Scientist: What stands out on this target, a YciI family protein from Telluribacter, is one leucine on a helix, a greasy spot ringed by glutamines and charged residues. Three side chains of the starting nanobody converge on it. What are the two sequences?

Colleague: Both are numbered straight along the chain as shown, so the nanobody numbers follow no antibody scheme.
Target, YciI family protein: MLYVIHAYDYTDEQALQRRLEVRPQHLETVRQLKADGHFVIGGALLSPDDQMIGSMMVVDFADETSLRQWLDHDPYVQGRVWEKIDVKPFREAKV
Starting nanobody: DVQLQASGGGSVQAGGSLRLSCVASQNILDRYIMGWYRQVPGSQRERVALIFKESTDYAGSVEGRFTISRDNAKNSIYLQMNNLKPEDSAVYYCRARYKDSYWGQGTQVTVSS

Predicted complex (target, then binder):
Amino acid sequence: MLYVIHAYDYTDEQALQRRLEVRPQHLETVRQLKADGHFVIGGALLSPDDQMIGSMMVVDFADETSLRQWLDHDPYVQGRVWEKIDVKPFREAKV
Amino acid sequence: DVQLQASGGGSVQAGGSLRLSCVASQNILDRYIMGWYRQVPGSQRERVALIFKESTDYAGSVEGRFTISRDNAKNSIYLQMNNLKPEDSAVYYCRARYKDSYWGQGTQVTVSS
């Protein structure tokens, strides 16, 4: 099942610093997800002034429970980078 | 107070390279997000690149051409600018950001066709 994830960072003055500090570890977990065949596309959400303020990913998991278990170990969750995480089932438009 | 001294600007032809340097007056590189911004007259400063410890981030317009780096022992950051284009012409500023923000004096980069 495909899921779309919209994650939004905390907005305090140190939020970007926390994101940058753990980003190498986050990207490593995403590389592993891709190697395991679970990652479709993703990246940073940007403010109008080109600053990272969140993340979007489309991923393939058996169910939302397994996805939520994986998310709990993401460095951005553990490091208080993502404040809000929205998960929705997703169907790609055939174009 | 933190003072930042930027240098290394100049004129080059399109396709050329320059390396900018920014020296901080204090040992701040492990605490502050360091970065380069640029400004053309009449516009707001735009982010070019950020560095914090091992983590870097680039504006899409410069990714693959510019490299930010740091030397903690010299309290310095650098911007290696390769394959320069006329649209890269601007005054370049270094910035140190934590709970507060400090800016260096600008250094002019001019890229001619």
């Amino acid at each position: 099942m495909l899921y779309v994830i919209h994650a939004y960072d905390y907005t305090d003055e140190q939020a970007l610093q926390r994101r940058l500090e753990v980003r190498p570890q986050h990207l490593e977990t995403v590389r592993q997800l891709k190697a395991d065949g679970h990652f479709v596309i993703g990246g940073a959400l940007l403010s109008p002034d080109d600053q990272m303020i969140g993340s979007m990913m489309v991923v393939d998991f058996a169910d939302e429970t397994s996805l939520r278990q994986w998310l709990d170990h993401d460095p951005y969750v553990q490091g208080r980078v993502w404040e809000k995480i929205d998960v929705k089932p997703f169907r790609e438009a055939k174009v | 107070d933190v003072q930042l001294q930027a240098s290394g600007g100049g004129s080059v032809q399109a396709g050329g390279s320059l390396r900018l340097s920014c020296v901080a007056s204090q040992n701040i590189l492990d605490r502050y997000i360091m970065g380069w911004y640029r400004q053309v007259p009449g516009s707001q400063r735009e982010r070019v690149a950020l560095i914090f410890k091992e983590s870097t981030d680039y504006a899409g317009s410069v990714e693959g051409r510019f490299t930010i780096s740091r030397d903690n022992a010299k309290n310095s950051i650098y911007l290696q600018m390769n394959n320069l284009k006329p649209e890269d012409s601007a005054v370049y500023y270094c910035r140190a950001r934590y709970k507060d923000s400090y800016w260096g004096q600008g250094t002019q980069v001019t890229v001619s066709s």
The leucine is the target's Leu20. The nanobody's Ile33, Phe52 and Ser55 all pack on it. Around them, the nanobody's Lys53 pairs with the target's Glu21, its Arg47 with Asp50, and its third loop lies over Gln14, Gln17 and Gln51. Every structure and every ranking we discuss is a calculation; none of this binding has been measured.

Scientist: Then start beside that leucine. The first round puts methionine in place of Ile33, in the nanobody's first loop. Ile33 packs on the target's Leu16, Gln17 and Leu20. What happens?

Colleague: The mutation comes out ahead in the prediction, so it becomes the baseline. Met33 packs on the same three residues. Nearby, the nanobody's Leu50 now packs on Leu16 and the backbone of its Gly60 hydrogen-bonds to Asp50, while Arg47 stops packing on Asp50 and Tyr98 stops packing on Gln17. A likely reason is that methionine's long, flexible, nonpolar side chain suits this greasy patch.

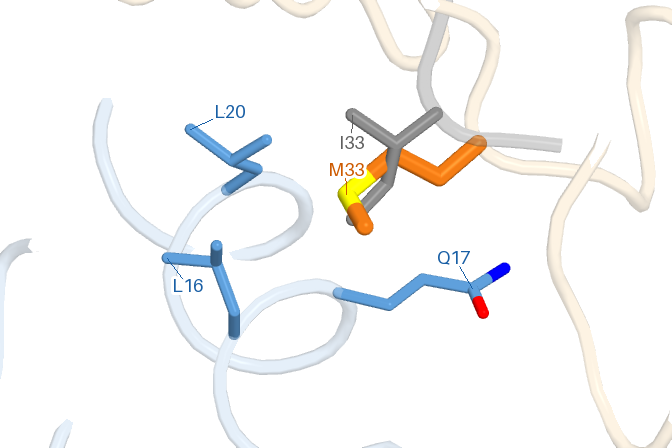
Methionine in place of Ile33 beside the target's Leu16, Gln17 and Leu20, with the old side chain in gray, the new one in orange and the target's residues in blue. Throughout, dashed lines are the polar contacts of just the one model drawn; the description keeps to bonds found in a majority of the models.

Scientist: The next round moves to the edge, with arginine in place of Ala59, at the end of the second loop. Ala59 only grazes the target's Asp50. Does a long charged side chain change anything?

Colleague: It ranks better than the baseline and is carried forward. Arg59 sits close to both Asp49 and Asp50, though the contact is light. The nanobody's Arg47 shifts too, giving up its salt bridge with Asp50 and packing on Gln51. Opposite charges probably help here: a positive side chain has arrived next to two acidic ones.

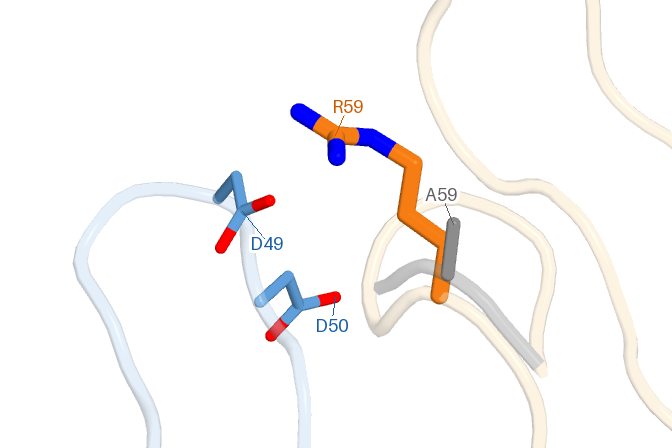
Arginine in place of Ala59, drawn with the target's Asp49 and Asp50.

Scientist: Back to the first loop, then: threonine in place of Tyr32. The tyrosine makes only slight contact with the target's Gln17. How does the smaller residue do?

Colleague: Predicted affinity is lower, and the baseline stays. Thr32 makes the same slight contact with Gln17. The backbone of Met33 gains a hydrogen bond to Gln17, but the nanobody's Lys99 no longer packs on Gln14. Perhaps the aromatic bulk of Tyr32 matters more than its own light contact suggests.

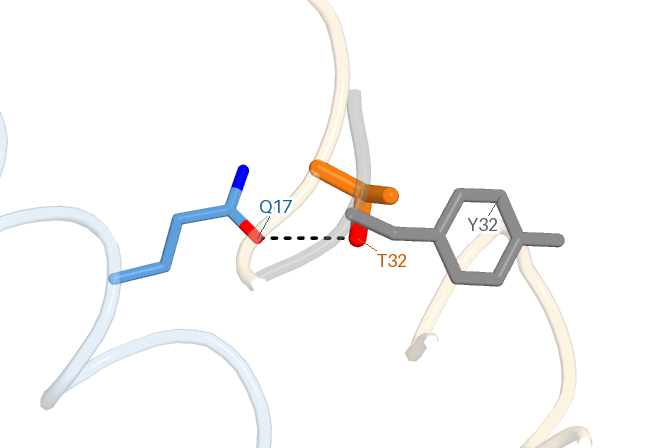
Threonine in place of Tyr32, drawn with the target's Gln17.

Scientist: This round has two mutations together: threonine in place of Tyr32 again, and threonine in place of Tyr98 in the third loop. In the baseline, Tyr32 lightly touches Gln17, and Tyr98 lightly touches Gln14 and Gln17. What does the pair do?

Colleague: The pair ranks worse, so neither is kept. Thr32 still brushes Gln17, Thr98 has no lasting contact with the target, and Lys99 again loses its packing on Gln14. Thr32 was already behind by itself, so this round can't tell us what Thr98 does alone.

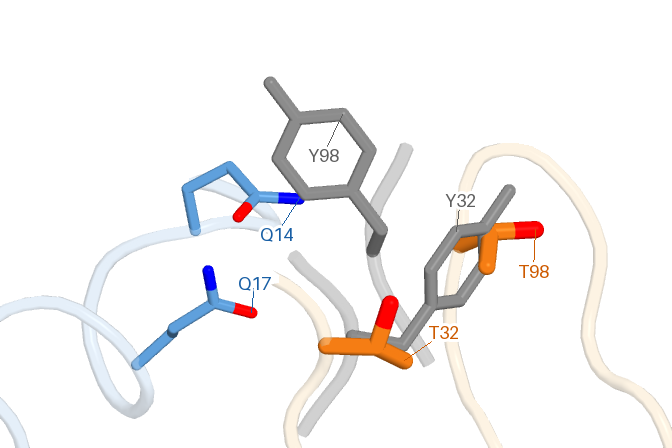
Threonine in place of both Tyr32 and Tyr98, drawn with the target's Gln14 and Gln17.

Scientist: And serine in place of Tyr32, smaller still? It replaces the same light touch on Gln17.

Colleague: That is a large predicted loss, and the baseline is unchanged. Ser32 has no lasting contact with the target. The backbone hydrogen bond from the nanobody's Arg31 to Gln17 disappears, as does Lys99's packing on Gln14. Both small polar replacements fall behind, which fits the idea that this spot needs the tyrosine's size or its ring.

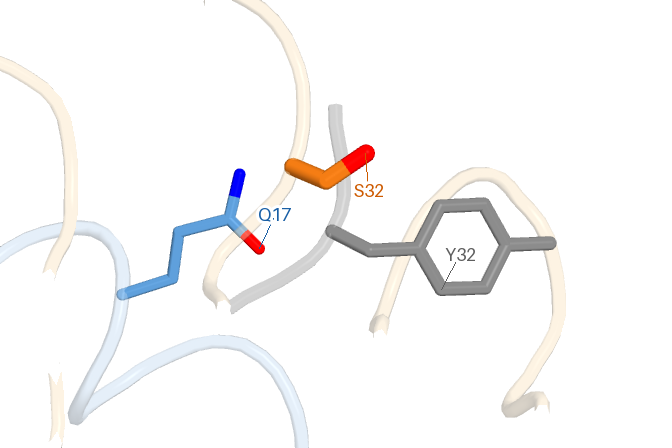
Serine in place of Tyr32, drawn with the target's Gln17.

Scientist: Another double: isoleucine in place of Leu50, in the second loop, with threonine in place of Tyr98. Leu50 packs on the target's Leu16, and Tyr98 lightly touches Gln14 and Gln17. Where does it land?

Colleague: It comes out ahead in the prediction, and both mutations enter the baseline. Ile50 packs on Leu16 and also on Leu20. Thr98 now hydrogen-bonds to Gln14 and Gln17, and the nanobody's Arg97 forms a salt bridge with Glu13. A small polar side chain facing two glutamines makes sense, as does a nonpolar one on two leucines, but the gain belongs to the pair and can't be divided.

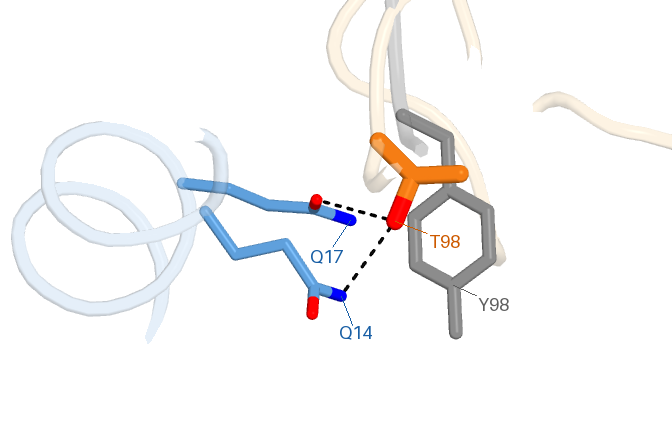
Threonine in place of Tyr98, drawn with the target's Gln14 and Gln17.

Scientist: Now phenylalanine in place of Asp57, in the second loop. The aspartate packs on the target's Met52. Does swapping charge for an aromatic ring pay off?

Colleague: It makes next to no difference to the predicted ranking, so the baseline keeps Asp57. Phe57 packs on Met52 and reaches Leu46 as well, and Arg59 now packs on Asp50. Against that, the backbone hydrogen bond from the nanobody's Thr56 to Arg23 is lost. The new nonpolar contact may simply offset what goes missing.

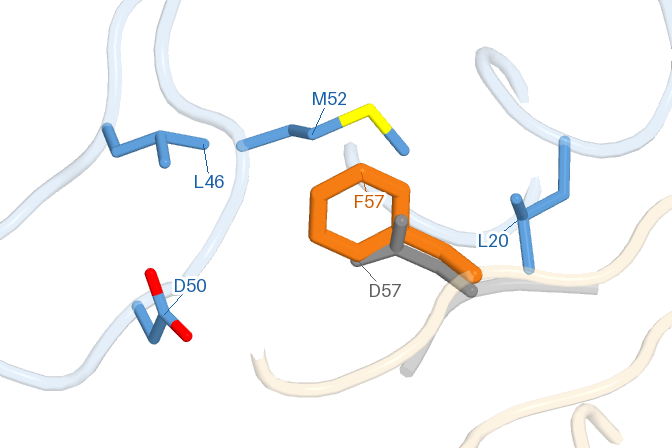
Phenylalanine in place of Asp57, drawn with the target's Leu20, Leu46, Asp50 and Met52.

Scientist: What about tryptophan in place of Arg31? The listed contact there is a hydrogen bond from Arg31's backbone to Gln17, not from its side chain.

Colleague: The two designs rank about level, and the baseline stays. Trp31 keeps that backbone bond. Arg59 picks up a hydrogen bond to the backbone of Asp49 and packs on Asp50, while Arg97 hydrogen-bonds to the backbone of Glu13. Those extras bring no visible predicted gain, and the contacts don't say why. The level result itself fits a position that works through its backbone.

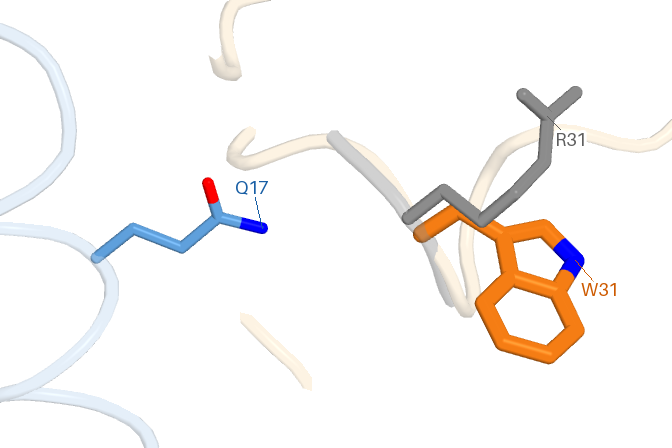
Tryptophan in place of Arg31, drawn with the target's Gln17.

Scientist: Then the third loop, with valine in place of Arg97. The arginine holds a salt bridge with the target's Glu13. What does a short nonpolar residue do there?

Colleague: It ranks worse, and Arg97 remains in the baseline. Val97 just grazes Glu13 and Gln14. Thr98 loses its hydrogen bonds to both glutamines, and Lys99 comes off Gln14. Met33's backbone gains a bond to Gln17 and Arg59 packs on Asp50, evidently not enough to compensate. The simplest reading is that valine has no charge to offer Glu13.

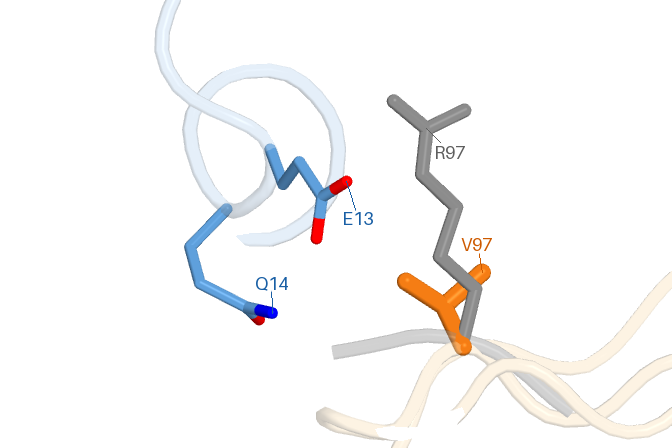
Valine in place of Arg97, drawn with the target's Glu13 and Gln14.

Scientist: Position 57 again, this time with glycine in place of Asp57, which packs on Met52.

Colleague: Here the predicted loss is large, and the baseline stands. Gly57 has no lasting contact with the target, and Thr56's backbone bond to Arg23 goes too. Phenylalanine also cost that bond yet held level, so the bond alone doesn't explain the drop. More likely, position 57 needs a side chain that can cover Met52.

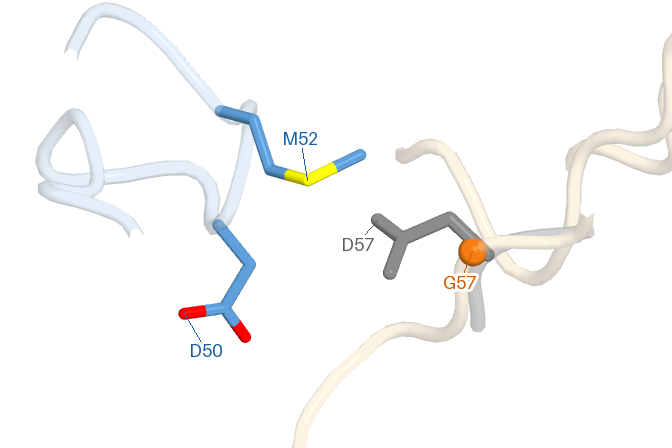
Glycine in place of Asp57, drawn with the target's Asp50 and Met52.

Scientist: Next to it is Ser55, whose side chain hydrogen-bonds to the backbone of the target's Leu20 and also packs on that residue. The round puts arginine in place of Ser55. Could it reach Glu21?

Colleague: Predicted affinity is much lower, so Ser55 stays. The model gives no placement of this variant that can be trusted, so whether Arg55 meets Glu21 is unknown. One plausible reason is size: serine is small, and arginine may be too big for the space against Leu20.

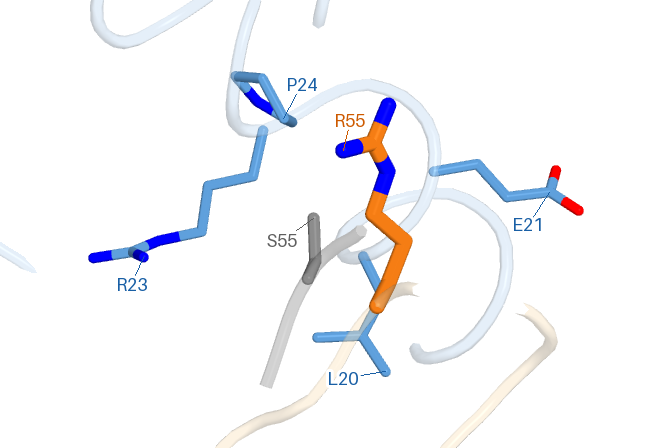
Arginine in place of Ser55, drawn with the target's Leu20, Glu21, Arg23 and Pro24.

Scientist: Would tyrosine in place of Ser55 be different? It has a hydroxyl like serine's, on a much larger side chain, and the same contacts with Leu20 are at stake.

Colleague: It also falls far behind in the prediction, and the baseline doesn't move. Again the predicted pose is too uncertain to read contacts from. Keeping a hydroxyl doesn't rescue the position, so bulk remains the likelier problem.

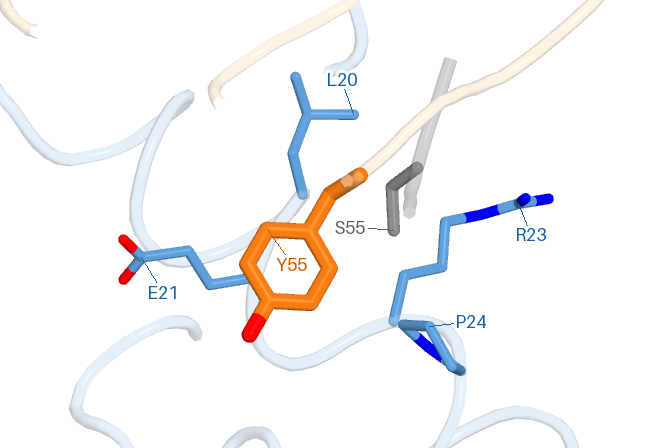
Tyrosine in place of Ser55, drawn with the target's Leu20, Glu21, Arg23 and Pro24.

Scientist: Then the large residue nearby: glycine in place of Phe52, which packs on the target's Gln17, Leu20 and Glu21.

Colleague: A steep predicted loss, and Phe52 is retained. The variant has no reliable pose, so there are no new contacts to compare. Glycine removes the whole aromatic side chain, and with it the nonpolar cover over Leu20, which probably accounts for much of the drop.

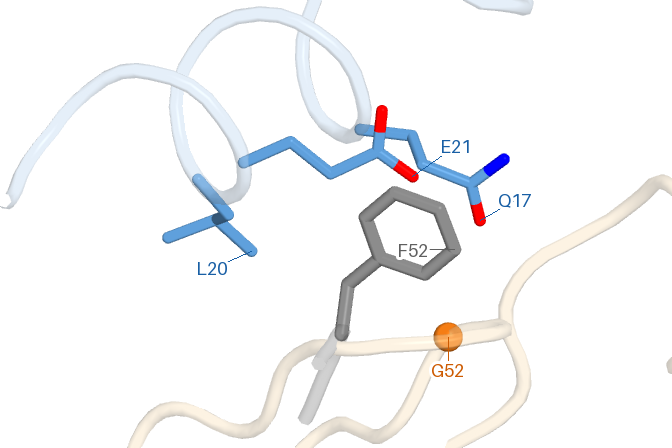
Glycine in place of Phe52, drawn with the target's Gln17, Leu20 and Glu21.

Scientist: Returning to Arg97 and its salt bridge with Glu13, this round tries tyrosine in its place. Can a large polar aromatic stand in for the charge?

Colleague: It ranks worse than the baseline, which stays. Tyr97 lightly touches Gln14 and Gln17 instead of pairing with Glu13. Thr98's bonds to those glutamines and Lys99's packing on Gln14 are lost. Arg59 gains a hydrogen bond to the backbone of Asp49 and packs on Asp50, and Met33's backbone bonds to Gln17. As with valine, the missing positive charge is the likely cause.

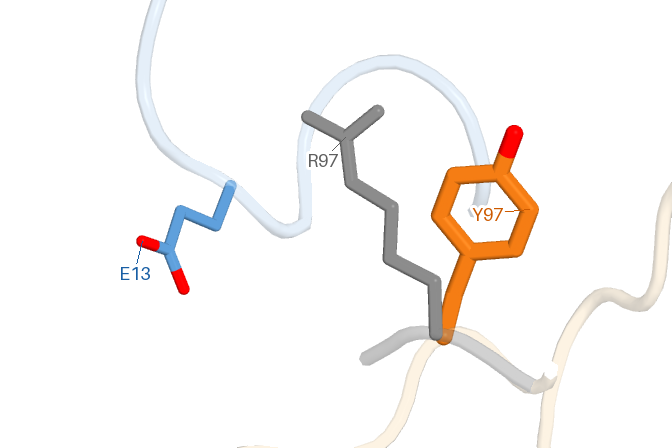
Tyrosine in place of Arg97, drawn with the target's Glu13.

Scientist: And phenylalanine in place of Arg97, giving up the same salt bridge?

Colleague: Behind once more in the prediction, so arginine holds its place. Phe97 only skims Gln17. Met33's backbone bond to Gln17 appears, but Thr98 again loses both hydrogen bonds and Lys99 its packing on Gln14. An uncharged ring can't pair with Glu13 either, in keeping with the other replacements here.

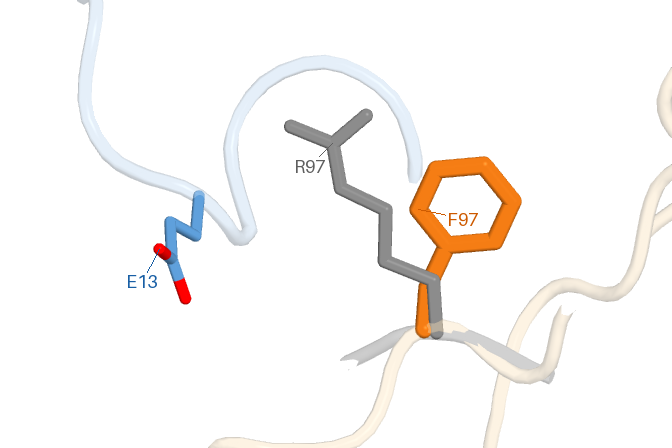
Phenylalanine in place of Arg97, drawn with the target's Glu13.

Scientist: Phenylalanine in place of Ser55 is the next round. It would trade serine's hydrogen bond to the Leu20 backbone for a greasy ring near a greasy residue.

Colleague: It ranks far worse, and the baseline keeps its serine. This time the contacts can be read: Phe55 packs on Leu20, Glu21 and Pro24. Arg47 bonds backbone to backbone with Asp49 and pairs with Asp50, and the nanobody's Asp57 pairs with Arg23. But Arg31's backbone bond to Gln17, Arg47's bond to Gln51 and Phe52's packing on Leu20 all go. The large ring seems to displace neighbors that were already well placed.

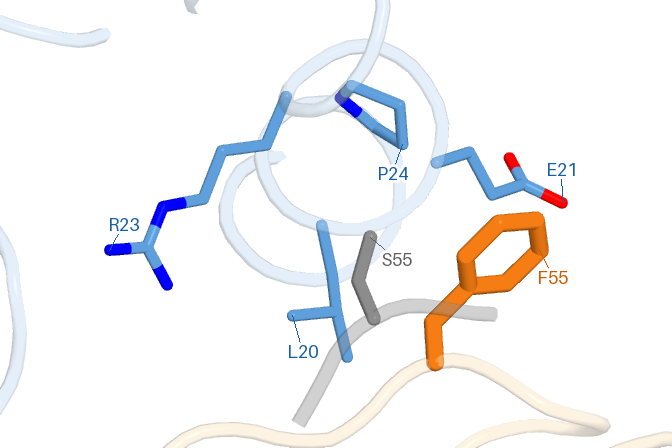
Phenylalanine in place of Ser55, drawn with the target's Leu20, Glu21, Arg23 and Pro24.

Scientist: Now a double: phenylalanine in place of Ile50 and asparagine in place of Phe52. Ile50 packs on Leu16 and Leu20; Phe52 on Gln17, Leu20 and Glu21. Can the aromatic ring move two positions along?

Colleague: The prediction puts it far behind, and neither mutation is kept. No dependable pose comes out, so the contacts can't explain the result. Losing Phe52 was costly with glycine, and asparagine is polar and smaller, so that may contribute. What Phe50 does alone is not shown.

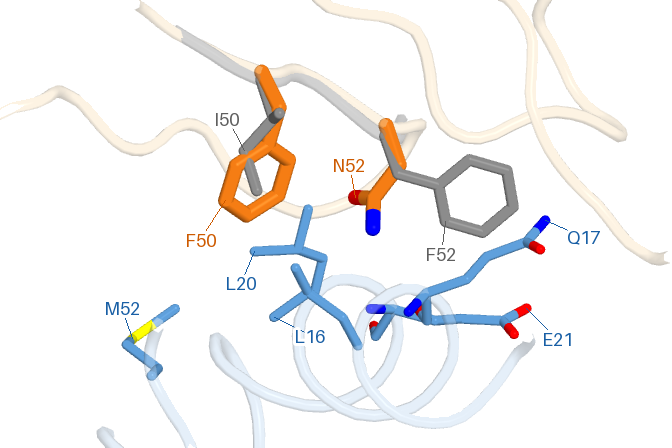
Phenylalanine in place of Ile50 and asparagine in place of Phe52, with the variant laid onto the earlier design's pose, near the target's Leu16, Gln17, Leu20, Glu21 and Met52.

Scientist: Another pair: asparagine in place of Arg59, which lies near Asp49 and Asp50, and tyrosine in place of Arg97, which pairs with Glu13.

Colleague: A large predicted loss, with the baseline unchanged. Asn59 barely meets Asp50, and Tyr97 lightly touches Gln14 and Gln17. Met33's backbone gains its bond to Gln17, while Thr98's two bonds and Lys99's packing vanish. Tyr97 alone was behind by less, so losing Arg59's charge near the aspartates probably adds to the damage.

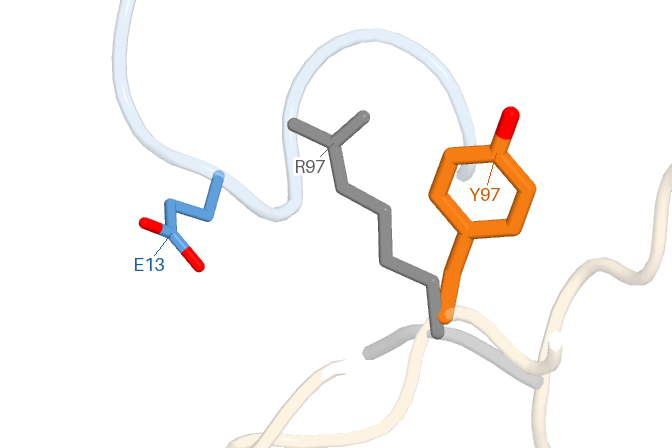
Tyrosine in place of Arg97, drawn with the target's Glu13.

Scientist: And histidine in place of Arg31, where the backbone bonds to Gln17?

Colleague: It is a near tie with the baseline, which keeps Arg31. His31 makes the same backbone bond. Tryptophan also left the ranking level, so the side chain here seems to matter little.

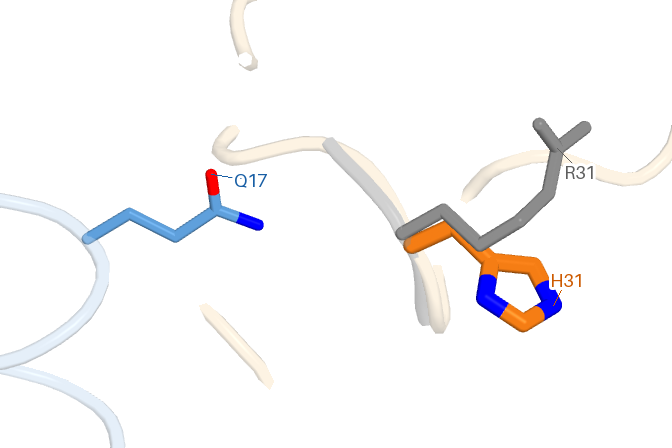
Histidine in place of Arg31, drawn with the target's Gln17.

Scientist: Which design stands as the best, then?

Colleague: The one with Met33, Arg59, Ile50 and Thr98, which ranks far better than the start in the prediction.
Best design: DVQLQASGGGSVQAGGSLRLSCVASQNILDRYMMGWYRQVPGSQRERVAIIFKESTDYRGSVEGRFTISRDNAKNSIYLQMNNLKPEDSAVYYCRARTKDSYWGQGTQVTVSS

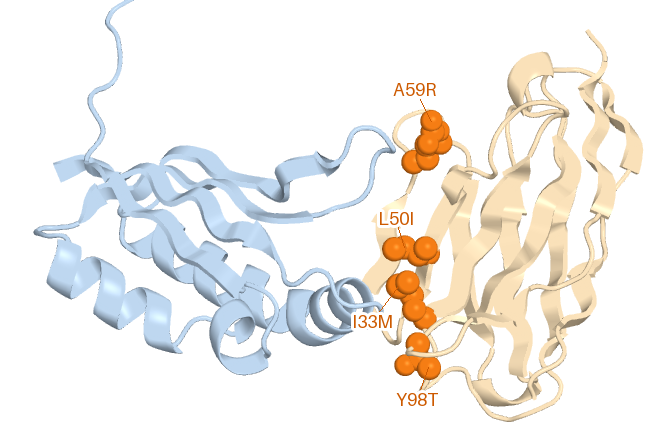
The whole complex, with the target in pale blue, the nanobody in pale orange and the side chains that differ from the start as orange spheres.

Scientist: So what does this target want from a binder?

Colleague: The predictions favor a nonpolar center over Leu16 and Leu20. Phe52 is the clearest need, and methionine beats isoleucine at 33. Isoleucine at 50 looks suitable, but it arrived with Thr98, so its share is unproven. Position 55 should stay a small serine: arginine, tyrosine and phenylalanine all rank far worse.

Scientist: And around the center?

Colleague: Positive charge facing the acidic residues. Arg97 suits Glu13, and none of its three uncharged replacements keeps up. Arg59 suits Asp49 and Asp50. Lys53 with Glu21 follows the same logic, though no round tests it. Thr98 fits the glutamines on paper, with the same shared credit as Ile50.

Scientist: Where is there freedom, and what should be avoided?

Colleague: Position 31 tolerates arginine, tryptophan or histidine, apparently because its backbone makes the contact. Position 57 accepts aspartate or phenylalanine, but not glycine, which leaves Met52 uncovered. Tyr32 is best left alone, since serine and threonine both fall behind even though it hardly touches the target. Above all, avoid bulk at 55, stripping the ring from 52, and giving up the positive charge at 97.